Designing a nanobody against a Sel1 repeat protein

The surface this nanobody covers is a mostly helical patch on a Sel1 repeat family protein from Aestuariivirga, where aromatic side chains lie among charged and polar ones. All structures and outcomes here come from computer prediction rather than measurement, so real binding may differ.

Target sequence: MKKLFAVIALFLWFQPAAAGELSQGISAYRARNYETAVALIMPLAKRGDPYAAFTLAAMYDNGIGVPRNFDLALTWYKRAGAQGLADGQYMAGRFYGGGRGVKQDIAKALFWLELAAAGGHPLAPLLRDQHYNQLKDKVRQRVMADATEWQAQHPVQLRCNVNRCIYPTWTRRPGWTPFDQQFFYPGYTQQFFYQGYN

Starting nanobody: QVQLVESGGGSAQPGGSLRLSCAVSGSKRSFYAMGWFRQAPGKQRELVARIRRRDGSINYADSVKGRFTISRDNGWNTVYLQSNSLKPEDSAVYYCNVDFEFPEYDVRAEYWGQGTQVTVSS

Folding the sequences together gives this model.
């Protein structure tokens, strides 16, 4: 127990000792015990656990366990992304690119998607390139330079798996919303989200 | 290139004082906060003191309240930690921390100094 905390000296702002509580929260969600899931996940997310932040974001995105709220979903996706979680970075980029819960902003979308692509998110490069090509040359060069600067300070790159994260359910149901159809048309997105699971 | 240069560490007797300094250079970005953290062997890094730029509000760890004072110069180029009434429990590596804003993207980036050793003899 004590030695596990000493090994994580490089990441001072989140506490890996919360892994058991995260697993319990994910299990509660899978058991459809959503009140318990929120009660376990929300404190972990507030302490800066990136996987808990992503899962809480997905719960707000789904409206499961909490009332649906796209502003809060984006907030928690960005908090997960700010801790190096490529899945959160990808979702933040999608929200800005599509104007989901926020005014559309392709430059912000490009920033977050570049981080996700650098972190190995399998669909981020495609969407990143689309948004890169939408921007004027000076703007996209500035955004890419800013993403590089941010990444230099956050070398930790994390990915979700089935034991750590709950994804938004609309990623499995093509046509769930008009905004999501362009990203989750059959054959692309369901396979993508399951590729990150062990 | 952002640079955080810490100084003022060293050895002290119990009840003594040290003044830590952190010079911040190489960034045009606004920042959210500056502060000091410390890490003793076998322990997690912990907040010591933090000052926010926008309103000047200060948070201290309970273990240092009344003994340590965080301050900065007028230009926010240097942050200081005046460490009085030192105890052996204050022995640790002290790290300067600056939390830069990327407001265009609603994200922040934390920078850390290399750390400076403070040793209080028992």
């Amino acid at each position: 127990m004590k030695k596990l905390f000493a090994v994580i000296a490089l990441f001072l702002w989140f506490q890996p000792a919360a892994a058991g509580e995260l697993s319990q929260g994910i299990s509660a969600y899978r058991a459809r015990n959503y009140e318990t899931a929120v009660a376990l996940i929300m404190p972990l997310a507030k302490r800066g656990d990136p996987y808990a932040a992503f899962t809480l974001a997905a719960m707000y995105d789904n409206g499961i366990g909490v009332p649906r709220n796209f502003d809060l979903a984006l907030t928690w996706y960005k908090r997960a992304g700010a801790q190096g979680l490529a899945d959160g970075q990808y979702m933040a980029g999608r929200f800005y690119g599509g104007g989901r819960g926020v005014k559309q902003d392709i430059a912000k979308a490009l920033f977050w998607l570049e981080l996700a692509a650098a972190g190995g998110h399998p669909l981020a490069p495609l969407l990143r390139d689309q948004h890169y090509n939408q921007l004027k040359d000076k703007v996209r060069q500035r955004v890419m330079a800013d993403a590089t600067e941010w990444q230099a300070q956050h070398p930790v790159q994390l990915r979700c798996n089935v034991n750590r994260c709950i994804y938004p359910t609309w990623t499995r149901r093509p046509g769930w919303t008009p905004f999501d159809q362009q990203f989750f048309y059959p054959g692309y997105t369901q396979q993508f989200f399951y590729q990150g699971y062990n | 290139q952002v640079q955080l240069v810490e100084s003022g560490g060293g050895s002290a007797q119990p009840g003594g004082s040290l003044r830590l300094s952190c010079a911040v250079s190489g960034s045009k970005r606004s920042f959210y906060a500056m502060g000091w953290f410390r890490q003793a062997p076998g322990k997690q890094r912990e907040l010591v003191a933090r000052i926010r730029r926008r309103d000047g509000s200060i948070n201290y760890a309970d273990s240092v309240k009344g003994r340590f004072t965080i301050s900065r110069d007028n230009g926010w180029n240097t942050v200081y930690l005046q460490s009085n009434s030192l105890k052996p429990e204050d022995s640790a590596v002290y790290y300067c921390n600056v939390d830069f804003e990327f407001p265009e993207y609603d994200v922040r980036a934390e920078y850390w100094g290399q750390g400076t050793q403070v040793t209080v003899s028992s």

Numbering runs sequentially along each chain, not by an antibody scheme. Each candidate is built on the best design so far, called the working design, and compared with it.

The first candidate changes glutamate 104 to aspartate, tyrosine 105 to histidine, glutamate 110 to leucine and tyrosine 111 to aspartate, all in the CDR3 loop. Binder Tyr105 lies against target Lys108 and Phe111 and hydrogen-bonds to Asp146, while binder Tyr111 rests on target Gln153. As a result of these substitutions, much predicted affinity is lost. No reliable pose emerges, perhaps because both tyrosines supply useful packing.

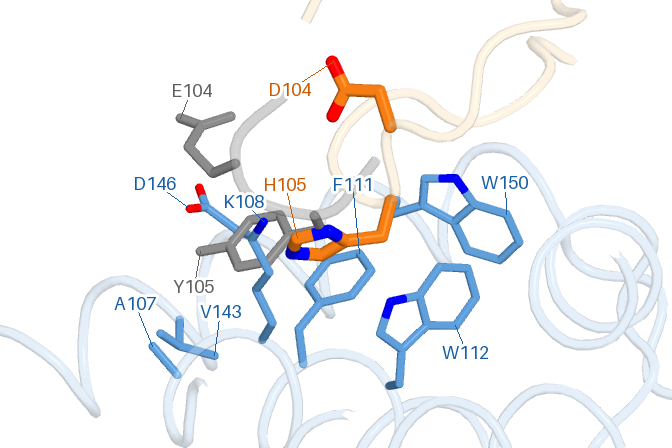
Tyrosine 105 to histidine and glutamate 104 to aspartate are overlaid on the earlier pose near target Lys108, Phe111 and Asp146, with old side chains gray, new ones orange and target residues blue. Dashes in these pictures mark polar contacts in a single prediction; the discussion ignores those that don't recur across predictions.

Next is alanine 109 to isoleucine, at a CDR3 position touching target Gln153. Introduced alone, it improves predicted affinity and is carried forward. The binder shifts, and Ile109 meets target Ala82, Trp150 and His154. The larger hydrophobic side chain probably fills space that a methyl group cannot.

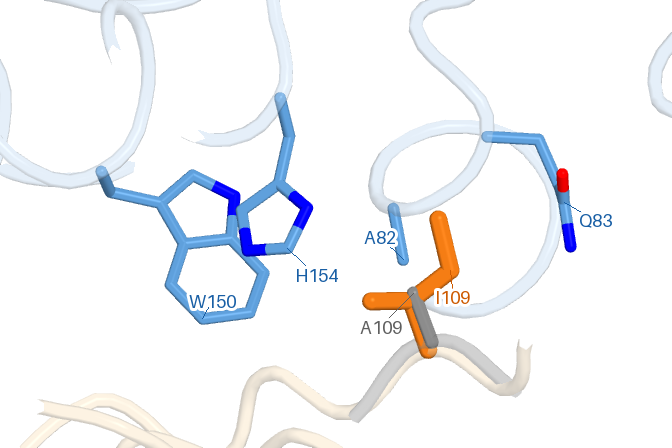
Alanine 109 to isoleucine is shown near target Ala82, Trp150 and His154, with the old binder overlaid on the new pose.

Serine 27 to lysine in CDR1 comes with aspartate 106 to isoleucine, isoleucine 109 to glutamine and tyrosine 111 to tryptophan in CDR3. Binder Ser27 hydrogen-bonds to target Gln153, and binder Asp106 pairs with target Lys108. This candidate is predicted to bind far more loosely, with no dependable placement. Losing a salt bridge and hydrophobic packing together may be responsible.

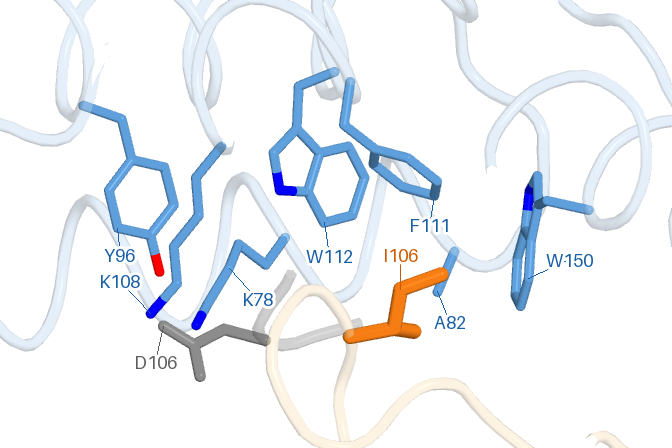
Aspartate 106 to isoleucine is shown beside target Lys78, Tyr96 and Lys108.

Another candidate pairs serine 30 to threonine in CDR1 with isoleucine 109 to serine. Binder Ser30 only grazes target Trp150 and His154, whereas Ile109 sits against both. The pair greatly weakens modelled binding and leaves the pose uncertain. A small polar residue replacing isoleucine is the likelier cause, though neither substitution is tested alone.

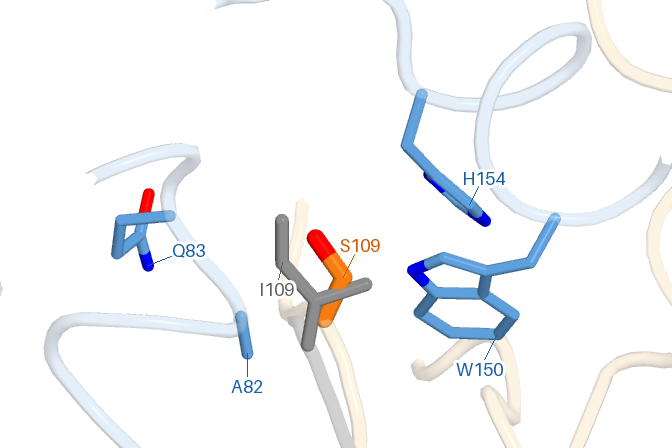
Isoleucine 109 to serine is overlaid on the earlier pose near target Ala82, Trp150 and His154.

Now take aspartate 106 to tryptophan with arginine 108 to phenylalanine. Binder Asp106 contacts target Lys78, Tyr96 and Lys108, while the arginine just brushes target Ala82. With these substitutions, expected affinity drops sharply, and the binder cannot be placed with confidence. A bulky neutral ring seems poorly suited to a site flanked by lysines.

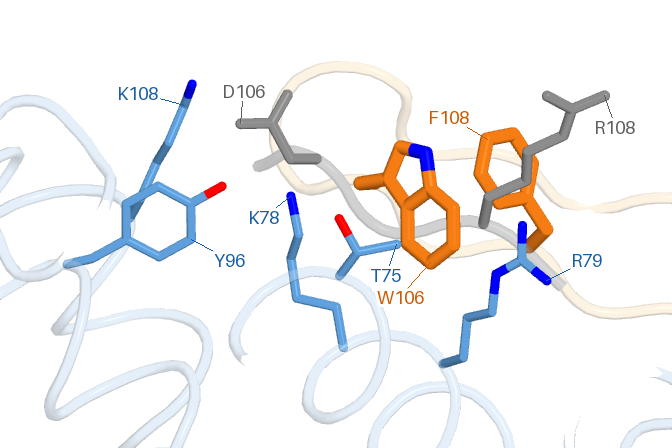
Aspartate 106 to tryptophan and arginine 108 to phenylalanine appear with target Lys78, Arg79, Tyr96 and Lys108.

Glutamate 101 to glycine alters a CDR3 residue that scarcely reaches target Trp150. Once introduced, it compromises predicted affinity. Glycine is equally peripheral, but the pose moves: binder Arg54 gains salt bridges to target Asp146 and Glu149, and binder Ser27 leaves target Gln153. These contacts do not explain the loss; added loop flexibility might.

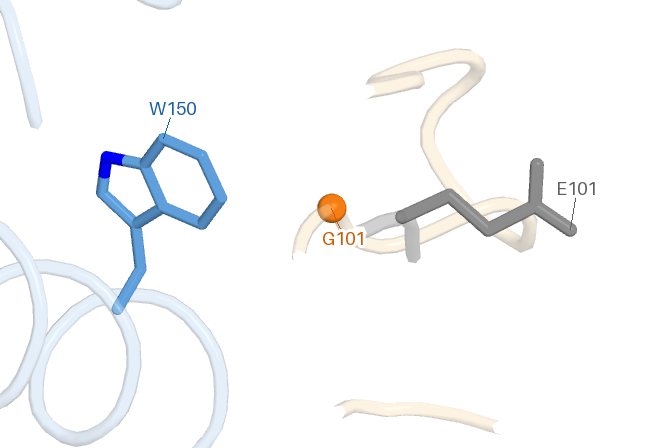
Glutamate 101 to glycine is shown near target Trp150.

The next set is serine 30 to aspartate, glutamate 104 to aspartate, tyrosine 105 to serine and tyrosine 111 to phenylalanine. Binder Tyr105 contacts target Lys108, Phe111, Val143 and Asp146, and binder Tyr111 hydrogen-bonds to target His154. This version is expected to bind much more loosely and has no trustworthy pose. Removing the well-packed ring at 105 is a plausible cause.

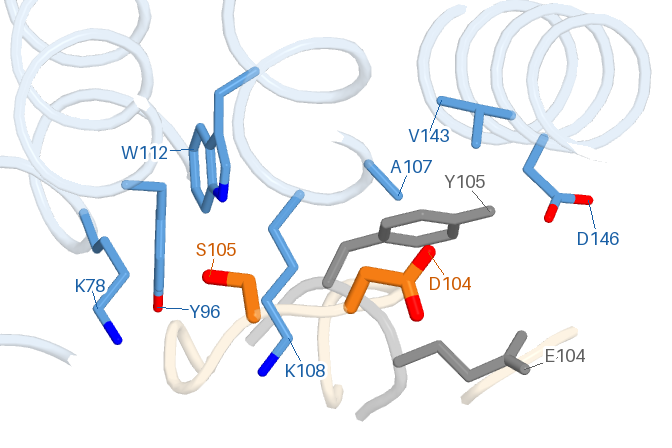
Tyrosine 105 to serine and glutamate 104 to aspartate are overlaid on the earlier pose near target Lys108, Val143 and Asp146.

Tyrosine 105 to asparagine and arginine 108 to leucine replace that same ring and the arginine near target Ala82. Together they severely weaken predicted binding, and no clear pose results. Asparagine can form hydrogen bonds but presumably cannot supply the tyrosine's broad packing surface.

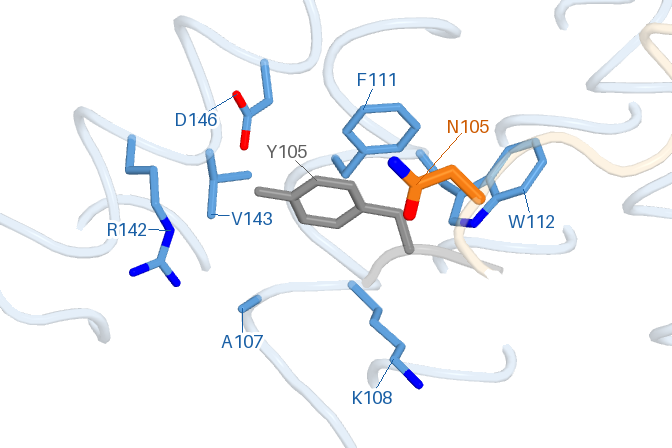
Tyrosine 105 to asparagine is overlaid on the earlier pose near target Lys108, Phe111 and Asp146.

Aspartate 106 to proline changes only the residue that pairs with target Lys108 and hydrogen-bonds to target Tyr96. As a result, computed affinity falls steeply, with the placement unresolved. This isolates position 106 as sensitive, although proline both removes the charge and restricts the backbone, and either could matter.

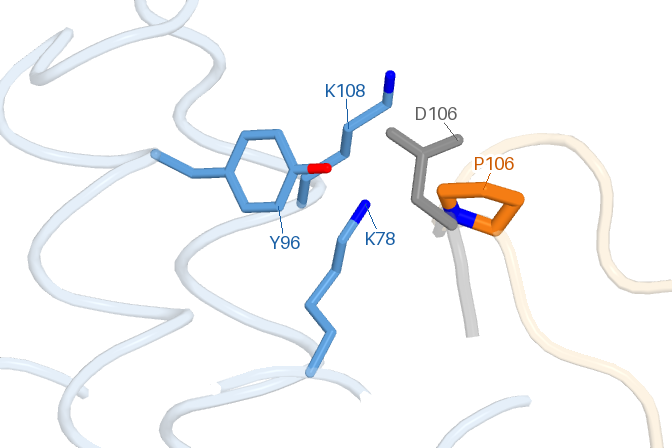
Aspartate 106 to proline is shown with target Lys78, Tyr96 and Lys108.

Valine 107 to leucine arrives with glutamate 110 to aspartate. The valine sits among target Ala82, Phe111, Trp112 and Trp150, while the glutamate has no steady partner. Introduced together, they improve predicted affinity, and both enter the working design. Leucine keeps the same neighbors, aspartate makes only glancing contact, and in the shifted pose binder Arg108 gains a backbone hydrogen bond to target Trp150. Leucine may fill this aromatic hollow more fully, but the credit cannot be divided.

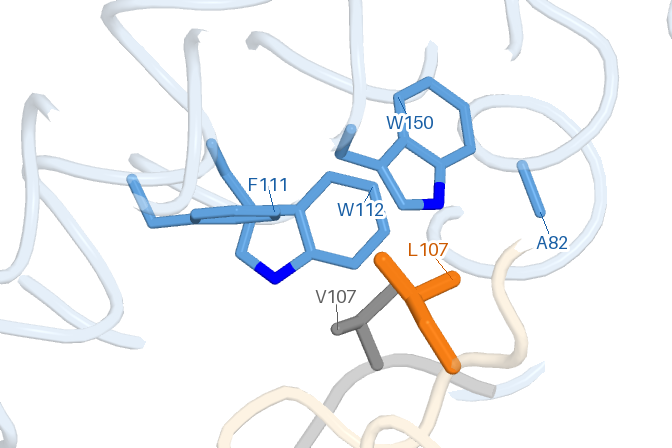
Valine 107 to leucine is shown among target Ala82, Phe111, Trp112 and Trp150.

Leucine 107 to alanine and arginine 108 to tyrosine change the occupant of that hollow and the neighbor bonded to target Trp150. This candidate is modelled as binding far more loosely. Alanine no longer reaches target Ala82, and the backbone bond disappears as the binder moves. Both losses may contribute.

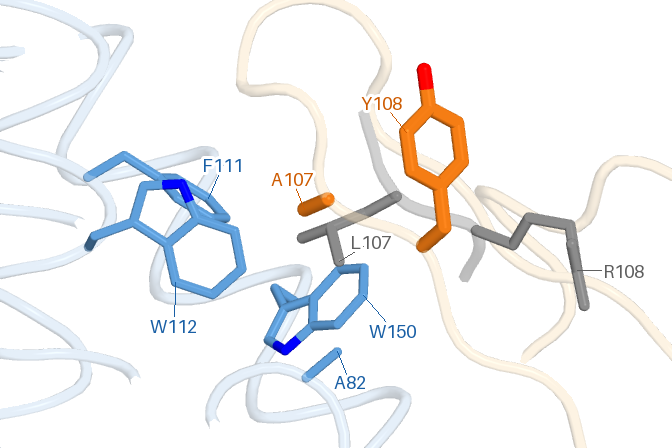
Leucine 107 to alanine and arginine 108 to tyrosine appear with target Ala82, Phe111, Trp112 and Trp150.

Leucine 107 to alanine is next paired with arginine 29 to tyrosine, at a CDR1 position that forms a salt bridge with target Glu149. The combination greatly weakens predicted binding. Binder Tyr29 rests on target Glu149 and makes a backbone hydrogen bond to Gln153. In this pose, that apparently fails to offset the lost charge pair and reduced CDR3 packing.

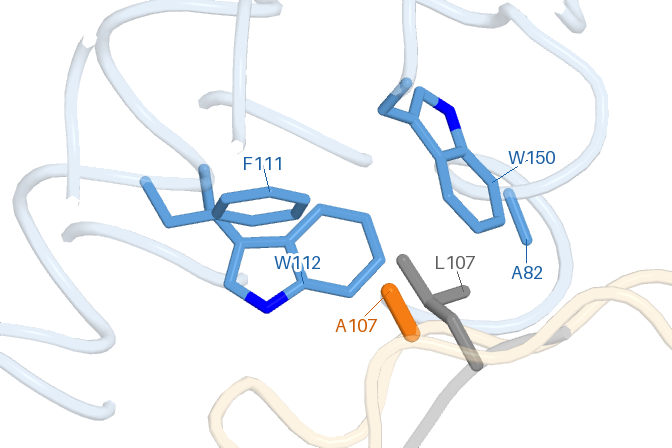
Leucine 107 to alanine is shown among target Ala82, Phe111, Trp112 and Trp150.

Another candidate combines arginine 29 to tyrosine and leucine 107 to alanine with arginine 54 to glutamate in CDR2 and aspartate 99 to valine in CDR3. Neither Arg54 nor Asp99 of the binder steadily touches the target. As a result of the four substitutions, predicted affinity is gained, and all are kept. Binder Tyr29 now lies against target Trp150, Gln153 and His154 and hydrogen-bonds to the Trp150 backbone, while binder Lys28 pairs with target Glu149. Only positions 54 and 99 distinguish this from the previous candidate, yet neither gains a steady contact. They may act indirectly, through loop shape or overall charge.

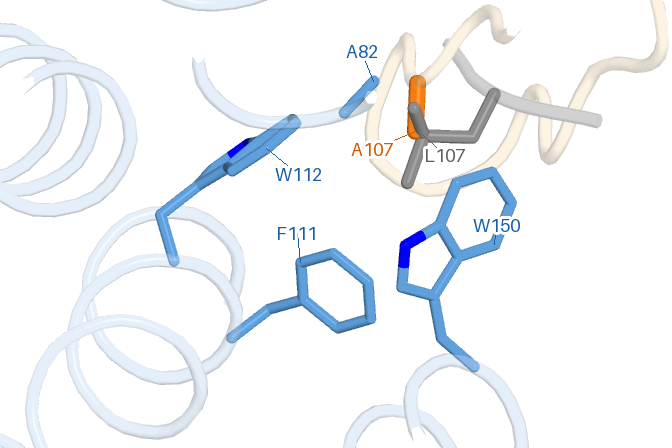
Leucine 107 to alanine appears beside target Ala82, Phe111, Trp112 and Trp150.

Isoleucine 58 to threonine changes a CDR2 residue with no steady contact, and arginine 108 to tyrosine changes one that skims target Arg79 and Ala82. Placed in the binder together, they reduce expected affinity. The new tyrosine stays marginal, while binder Lys28 loses its salt bridge and Tyr29 its hold on target Trp150. The cost probably comes from that shift in CDR1 contacts.

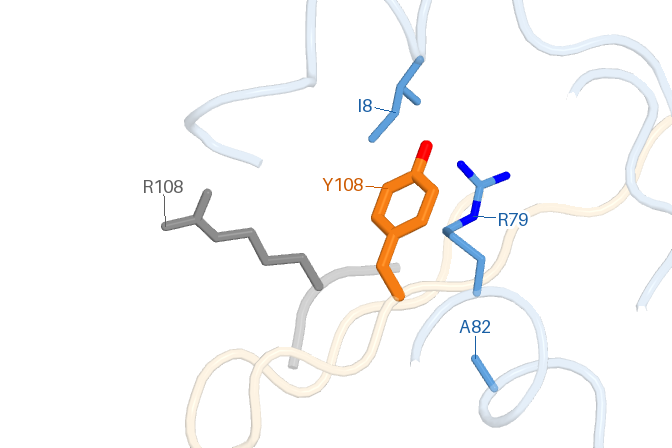
Arginine 108 to tyrosine is shown near target Arg79 and Ala82.

Next come tyrosine 105 to phenylalanine and isoleucine 109 to leucine. The tyrosine hydrogen-bonds to target Asp146, and the isoleucine touches target Gln83, Trp150 and His154. This binder is predicted to hold the target far more loosely, with no convincing pose. Both substitutions are conservative, suggesting that the hydroxyl, the isoleucine's branching or both matter.

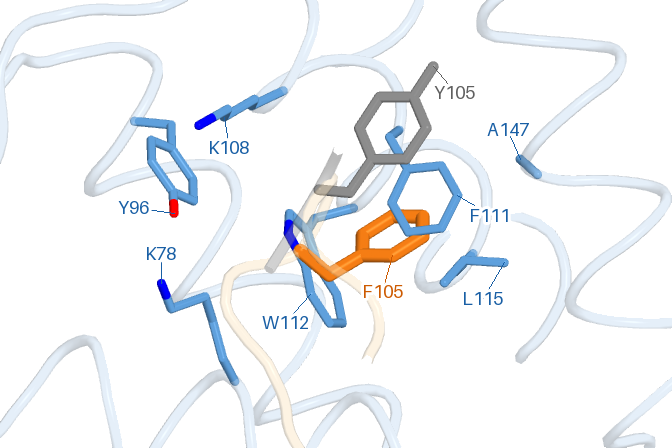
Tyrosine 105 to phenylalanine is overlaid on the earlier pose near target Lys108, Phe111 and Trp112.

Glycine 26 to alanine in CDR1 accompanies alanine 107 to isoleucine, aspartate 110 to leucine and tyrosine 111 to lysine. On the target, the glycine bonds to Gln153, the alanine touches Trp112 and Trp150, the aspartate pairs with Arg79 and the tyrosine bonds to His154. The set sharply weakens computed binding and leaves the placement in doubt. Several polar contacts may be lost at once, so no single cause stands out.

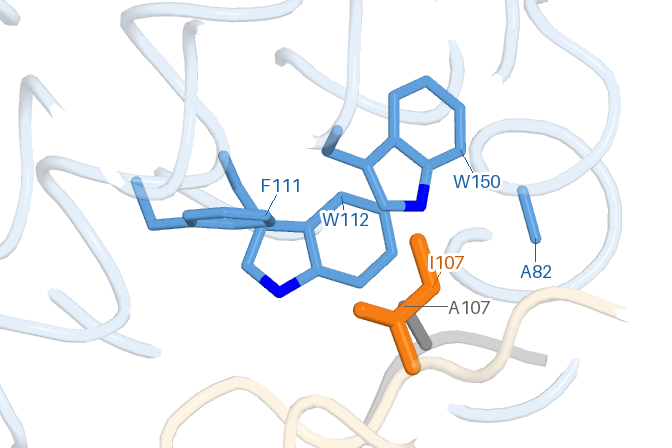
Alanine 107 to isoleucine is shown among target Ala82, Phe111, Trp112 and Trp150.

Isoleucine 109 to proline and aspartate 110 to glutamate alter the residue against target Gln83, Trp150 and His154 and the partner of target Arg79. With this pair, a great deal of predicted affinity is lost. Proline retains the two ring contacts, but glutamate rests on target Gln83 without the salt bridge, and binder Tyr29 loses target Trp150. A constrained backbone and a longer acid may fit this stretch poorly.

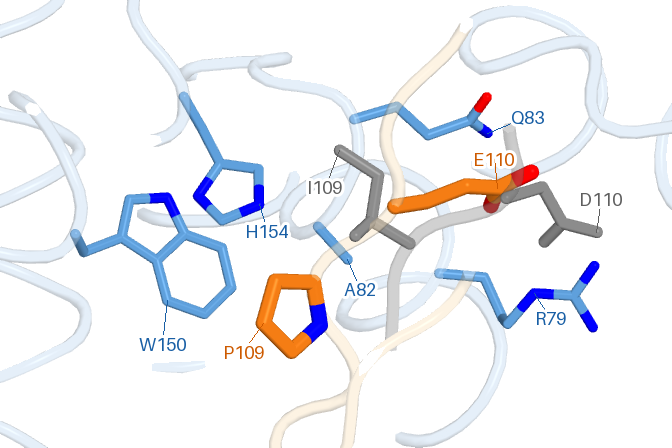
Isoleucine 109 to proline and aspartate 110 to glutamate appear with target Arg79, Gln83, Trp150 and His154.

The best design overall carries arginine 29 to tyrosine, arginine 54 to glutamate, aspartate 99 to valine, valine 107 to alanine, alanine 109 to isoleucine and glutamate 110 to aspartate. It is predicted to bind far better than the start, with moderate confidence in the modelled interface.

Final sequence: QVQLVESGGGSAQPGGSLRLSCAVSGSKYSFYAMGWFRQAPGKQRELVARIRREDGSINYADSVKGRFTISRDNGWNTVYLQSNSLKPEDSAVYYCNVVFEFPEYDARIDYWGQGTQVTVSS

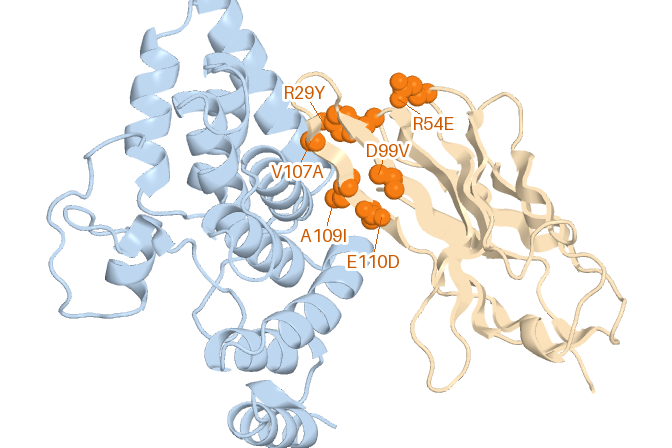
The whole complex shows the target in pale blue and the binder in pale orange, with side chains that differ from the start as orange spheres.

For this target, the predictions favor a CDR3 that covers the aromatic patch of Phe111, Trp112 and Trp150 and matches the charges around it. In the binder, that means tyrosine at 105 to pack and bond to target Asp146, aspartate at 106 facing the target's lysines, and isoleucine at 109 against target Trp150 and His154. Binder Asp110 and Tyr111 add polar contacts to target Arg79 and His154, while Lys28 and Tyr29 in CDR1 engage target Glu149 and Trp150. Of these, only 106 and 109 are tested by single substitutions.

Binder position 107 takes a nonpolar side chain whose preferred size depends on context: alanine there and Tyr29 come out ahead only alongside Glu54 and Val99. The predictions disfavor candidates that replace binder Tyr105, Asp106 or Ile109, even conservatively, or that put glycine at 101 or proline at 106 or 109. They also suggest judging substitutions in combination, since residues with little or no target contact can change how the whole binder sits.